Client: The target is a DUF4279 domain-containing protein from Morganella.

Target sequence: MSKVKVTFAIYGDEFNINNVSEILNLSPSKTRIKGVTPPGGKIPSPTTGWSLSTEYEDSHDVMDQINNLSSTLKRKTSELKKIKKIYDVKYVFMLSIKIEDGKAPGFHLDGELLSFVNEIDAAIDLDMYIL

Starting nanobody: EVQLLESGGGEVQPGGSLRLSCAASGFTISTAFMSWYRQAPGKQREWVSYIFYNGNIAYAESVKGRFTISRDNAKNTLYLQMSSLRAEDTAVYYCAKFYWGEDYDDDNDDDYVWGQGTLVTVKP

In silico complex, binder last:
Amino acid sequence: MSKVKVTFAIYGDEFNINNVSEILNLSPSKTRIKGVTPPGGKIPSPTTGWSLSTEYEDSHDVMDQINNLSSTLKRKTSELKKIKKIYDVKYVFMLSIKIEDGKAPGFHLDGELLSFVNEIDAAIDLDMYIL
Amino acid sequence: EVQLLESGGGEVQPGGSLRLSCAASGFTISTAFMSWYRQAPGKQREWVSYIFYNGNIAYAESVKGRFTISRDNAKNTLYLQMSSLRAEDTAVYYCAKFYWGEDYDDDNDDDYVWGQGTLVTVKP
């Protein structure tokens, strides 16, 4: 069974993490500050970041995990656009997939998701680990 | 397949210089998070320097001002220029690729690809 985690991240060189949380009215799963080694970490962060993640879950379809985050984030479209006007940041959806026994999950990105990703000028990154 | 091949290690006198190279294949280093680590005998592997794909660079405090990380994107090669070498710099030096979205976990060894290492010995 493959395991899937989805992360939405806001990152850049310098921006106010607490202000991002306030604008979105969301609490992040993780934050980082450029040049600071996070607690338990080994290296200073290359960028400042604010992210929401799912856990790794057994999955047959990556869209299940994407929808866990995107439904909440779609309601924040105006706020996400406002943040990009205030700060020089980038948005990314990171799809992390651990493939076990050569059996990848279903993977398709529907038009509604792609429209939202484009509207907030986000990227989609795919990170596959074949076990 | 992703591969990293270090070279340039050797013996030097204190105060000497070496340039380490890491030839990368299977990916483009300009789009990657690249690092140098080192491991002295009997010690844990420790971070030395990184270069992020956007050009952001950082150094461990112990090497700041003495080591310079760089890359040659045309040759797909990472470098570590070491100068003012000291006995405590003696270690096996590793090139590492860390593919990282913005939700990184630098404790997860599965997120790194490591080279074989190159030995640097600074004579006492």

Consultant: Every structure, gain, loss and unchanged result here is a computational estimate rather than a measurement.

Client: Numbering sequentially along each chain, what does Y53F in the nanobody's CDR2 do?

Consultant: It is predicted to bind far worse than the starting design, which remains the template. Phenylalanine lacks the hydroxyl that hydrogen-bonds to target Y11. That bond may matter in this background, but the mutant has no reliable pose to inspect.

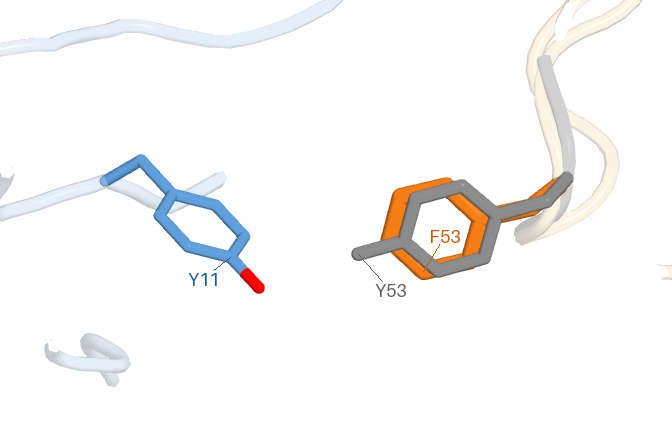
Y53F near target Y11, overlaid on the template's pose, with the old side chain gray, the new one orange and the target blue. Dashes in these pictures mark polar contacts in a single prediction; the text follows the consensus of the predictions, so the two can differ.

Client: What about N56D/D111F, in CDR2 and CDR3?

Consultant: This mutant underperforms badly in silico. Binder N56 hydrogen-bonds to target D13 and the backbone of target P46, while binder D111 has no stable contact. An aspartate could repel D13, though the mutant's placement is uncertain and either mutation could be responsible.

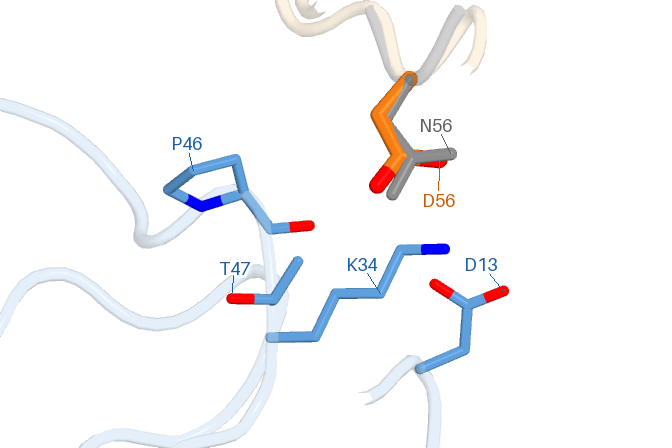
N56D on the template's pose, with target D13, K34, P46 and T47.

Client: And N56L/D107E, in the same loops?

Consultant: It is inferior by the score. Leucine trades the asparagine's hydrogen bonds for packing against target K34 and P46, and the longer glutamate loses D107's salt bridge to target K42. Binder F98 gains contact with target I43, while binder Y50 loses its bond to the target's S45 backbone. The polar losses may outweigh the new packing.

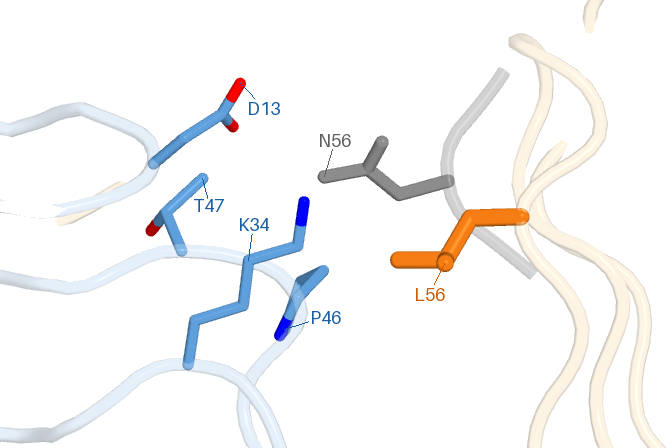
N56L beside target D13, K34, P46 and T47.

Client: How does N56S/D111N fare?

Consultant: The modelled interaction gets much weaker, and no dependable pose emerges. Serine may be too short to keep the asparagine's hydrogen bonds and too small to offer packing instead, but this mutant cannot separate the two mutations.

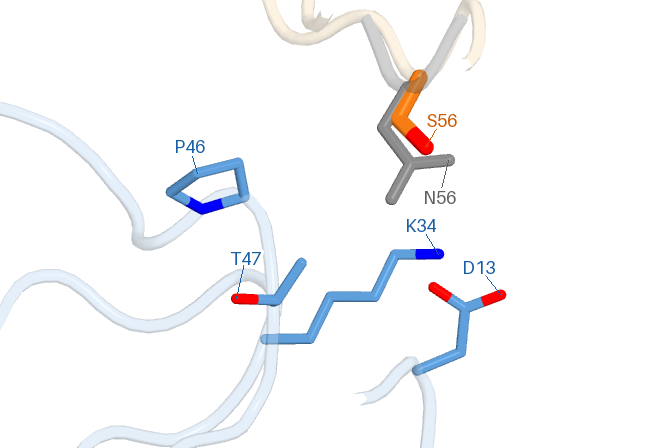
N56S on the template's pose, near target D13, K34, P46 and T47.

Client: How does N56Y/D111N fare?

Consultant: It outperforms the template in silico and replaces it. Binder Y56 lies against target K34 and P46, and binder N111 gains a hydrogen bond to target Y129. The previous mutant also carries D111N, so tyrosine makes the difference between those two, plausibly because its ring suits proline and the hydrocarbon stretch of lysine. What N111 adds is unresolved. The original N56 bonds disappear, as do those from binder Y50 to target S45 and binder Y53 to target Y11, so none is indispensable.

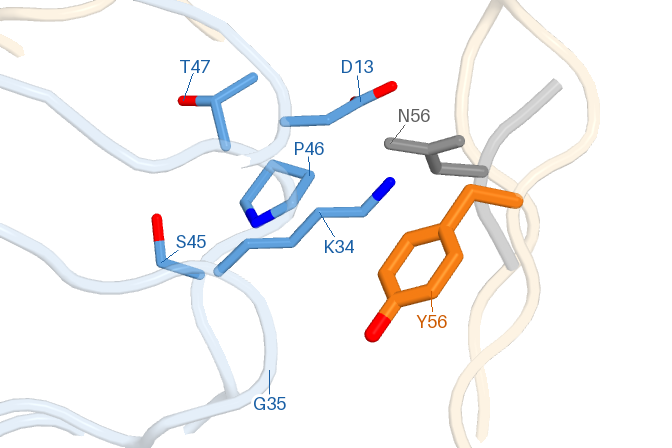
N56Y among target D13, K34, G35, S45, P46 and T47.

Client: What happens with Y56L on this template?

Consultant: Predicted binding gets worse. Leucine touches target K34 and P46 just as tyrosine does, so the partners alone do not explain it. A broad, flat ring probably covers them better than a branched chain.

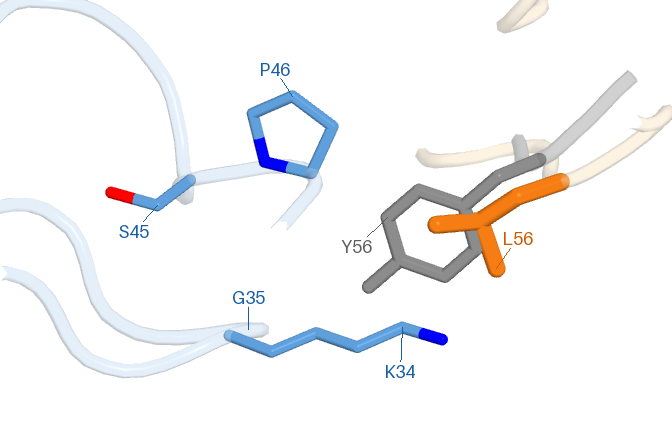
Y56L with target K34, G35, S45 and P46.

Client: What of W100F/D103T, both in CDR3?

Consultant: The pair is far inferior by the score and cannot be placed with confidence. In the template, W100 rests on target R32 and P46, while D103 forms a salt bridge with target K5 and touches target T7 and M94. Shrinking the ring, removing the charge or both could account for the drop.

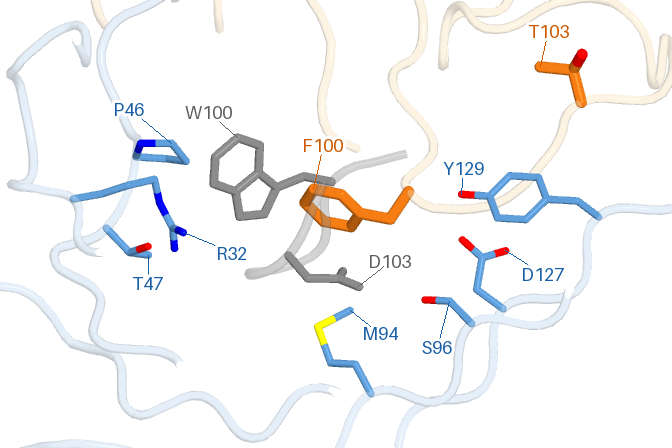
W100F/D103T on the template's pose, with target residues including R32, P46 and M94.

Client: And Y50I/Y56R in CDR2?

Consultant: This one is predicted to bind much worse, with no trustworthy pose. Binder Y50 ordinarily covers target I43, P44 and P46 and hydrogen-bonds to the P44 backbone, a bond isoleucine's side chain cannot make. Arginine also brings positive charge near target K34. Two aromatic rings go at once, so the cause is ambiguous.

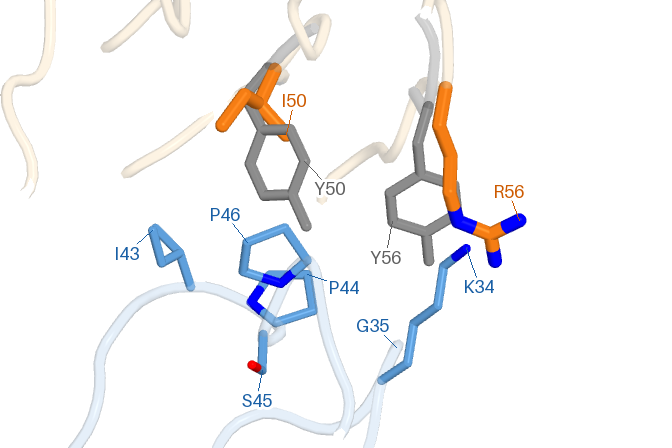
Y50I/Y56R on the template's pose, near target K34, I43, P44 and P46.

Client: What does F33I in CDR1 do?

Consultant: It sharply weakens the modelled interaction and leaves the pose uncertain. Binder F33 sits against target P46. Isoleucine is also hydrophobic, so the ring's shape or reach may be what counts here.

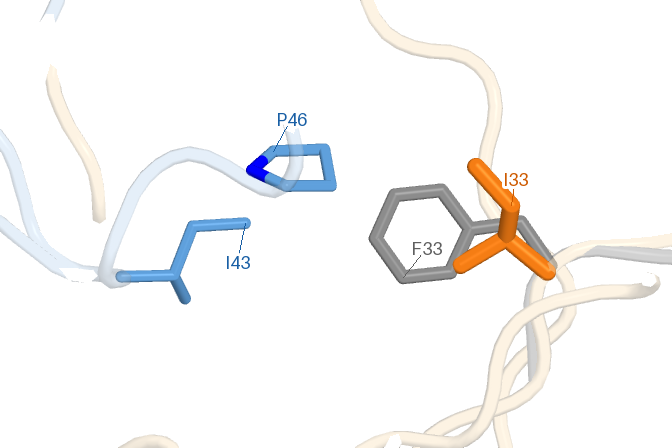
F33I on the template's pose, beside target I43 and P46.

Client: How about Y56N/W100F?

Consultant: It underperforms heavily in silico, without a convincing pose. The mutations remove the ring lying on target K34 and P46 and shrink the one on target R32 and P46. Reduced packing around that proline is a reasonable inference, although W100F is not isolated.

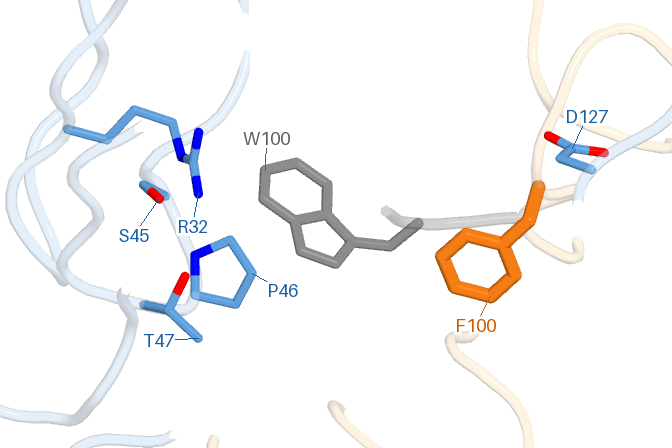
W100F on the template's pose, with target R32, S45, P46, T47 and D127.

Client: And Y56H/F98N, in CDR2 and CDR3?

Consultant: By the score, it is far inferior. Histidine keeps contact with target K34 and P46, but asparagine only grazes target I43, which F98 packs against. The pose shifts: binder W100 reaches target Y11 and M94, binder E102 loses its packing on Y11, and binder D106 loses target G41 and its bond to the target's K42 backbone. Either mutation could drive this rearrangement.

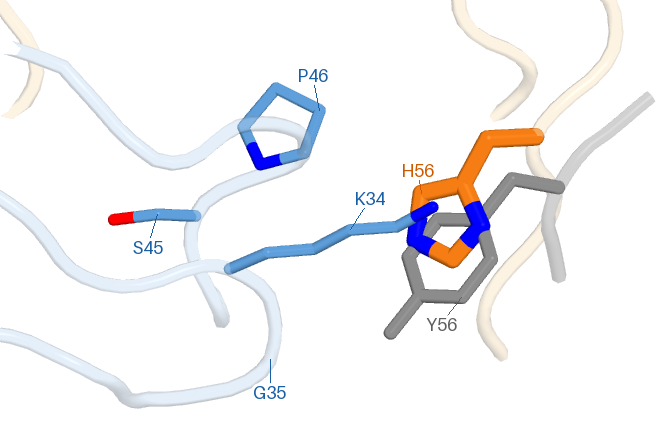
Y56H beside target K34, G35, S45 and P46.

Client: What comes of E102M/D106V in CDR3?

Consultant: Predicted binding is about the same, so the template stays. Methionine gives up E102's packing on target A9 and Y11 and its hydrogen bond to target T47. Valine keeps only packing on target I43, whereas D106 also touches target G41 and K42 and bonds to the K42 and I43 backbone. A shifted pose may compensate, bringing binder Y104 onto target M94 and binder D107 onto G41 and K42.

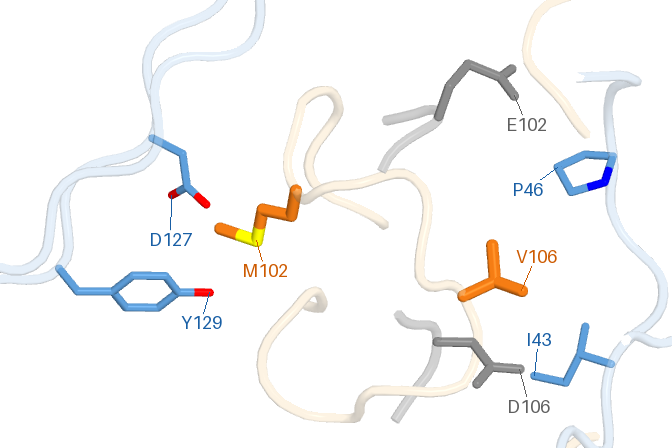
E102M/D106V near target I43, P46, D127 and Y129, with the template overlaid on the new pose.

Client: What about F98G, also in CDR3?

Consultant: This mutant is predicted to bind better and becomes the template. Glycine loses the contact with target I43, but binder W100 now settles against target I43 and S45, and binder E102 reaches target V92. Binder F33 leaves target P46, and binder D106 loses target G41 and its backbone bond to target K42. Extra room or flexibility may let CDR3 seat better. Simply removing the ring may not suffice, given the F98N mutant, though that also carries Y56H.

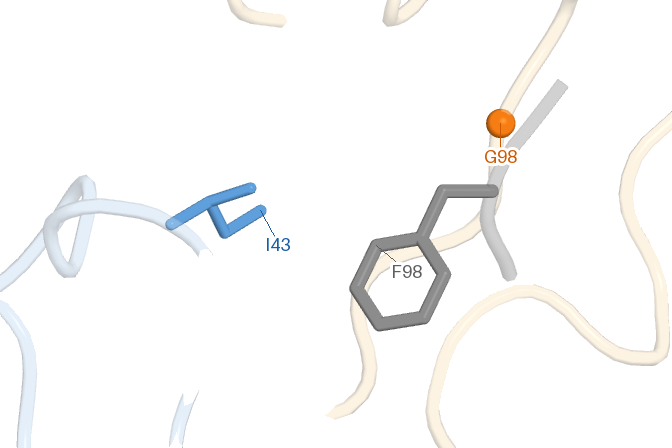
F98G next to target I43.

Client: Does N108E in CDR3 change anything?

Consultant: It is level with the template by the score and is not kept. Binder N108 has no persistent contact, and glutamate merely brushes target Y129. Binder Y104 gains packing on target R32 and P38, and binder D105 a salt bridge to target K5, without evident benefit.

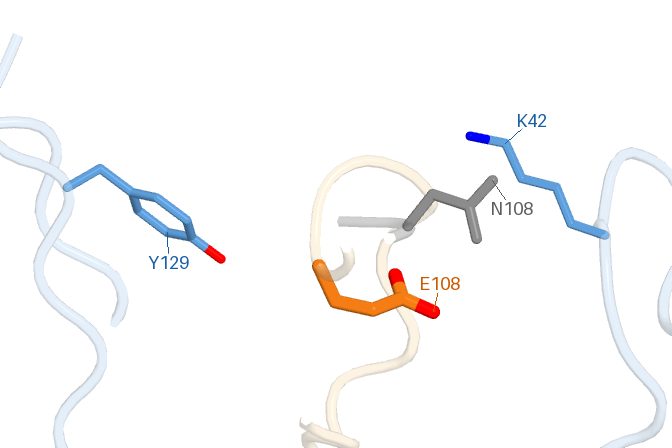
N108E with target K42 and Y129.

Client: And N108D?

Consultant: The modelled interaction is essentially unchanged, and the template stands. Aspartate hydrogen-bonds to target Y129, while binder Y104 touches target P38 and bonds through its backbone to target K30. The new bonds may only repay the cost of displacing water.

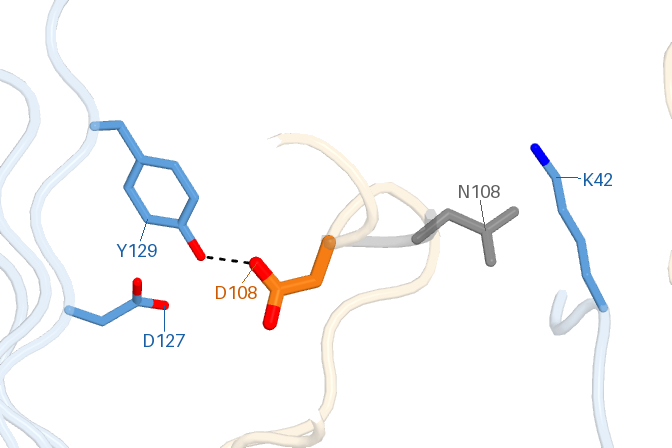
N108D with target K42, D127 and Y129.

Client: What does Y50W in CDR2 do?

Consultant: It underperforms by a wide margin in silico, with no reliable placement. The tyrosine fits against target I43 and P46 and hydrogen-bonds to the target's P44 backbone. Tryptophan is bulkier and lacks the hydroxyl, so it probably cannot reproduce that fit.

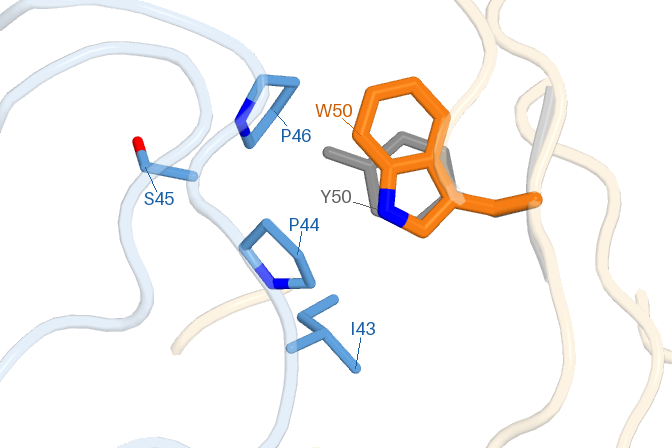
Y50W on the template's pose, beside target I43, P44, S45 and P46.

Client: Which design is best overall?

Consultant: The one carrying N56Y/F98G/D111N. It is far superior to the start by the score, and its interface is predicted with moderate confidence.

Final sequence: EVQLLESGGGEVQPGGSLRLSCAASGFTISTAFMSWYRQAPGKQREWVSYIFYNGYIAYAESVKGRFTISRDNAKNTLYLQMSSLRAEDTAVYYCAKGYWGEDYDDDNDDNYVWGQGTLVTVKP

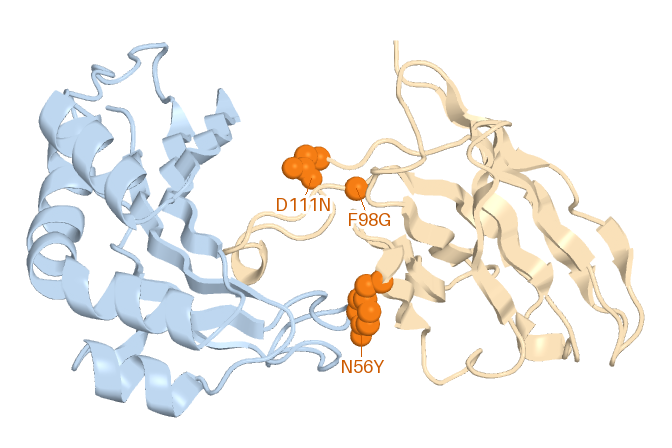
The final complex, with the target pale blue, the binder pale orange and the side chains changed by N56Y/F98G/D111N as orange spheres.

Client: What does this target want from a binder?

Consultant: The predictions favor aromatic side chains around the target loop from I43 to P46, supplied by binder W47, Y50, F52, Y56 and W100. Tyrosine does best among the residues tried at 50 and 56, and glycine at 98 appears to let W100 reach target I43.

Alongside that patch, acidic CDR3 residues meet the target's strands. In the final model, binder E102 pairs with target R32, binder D103 with target K5, and binder D106 with target K5 and K30, while binder D107 hydrogen-bonds to target Y129. This region seems more adaptable, since replacing E102 and D106 together, or adding an acid at 108, changes little.

The predictions argue against tryptophan at binder position 50, leucine at 56 and, in the backgrounds tried, F33I and Y53F. Shrinking W100, neutralizing D103 or placing small polar or charged residues at 56 also looks risky, though that evidence comes only from paired mutations.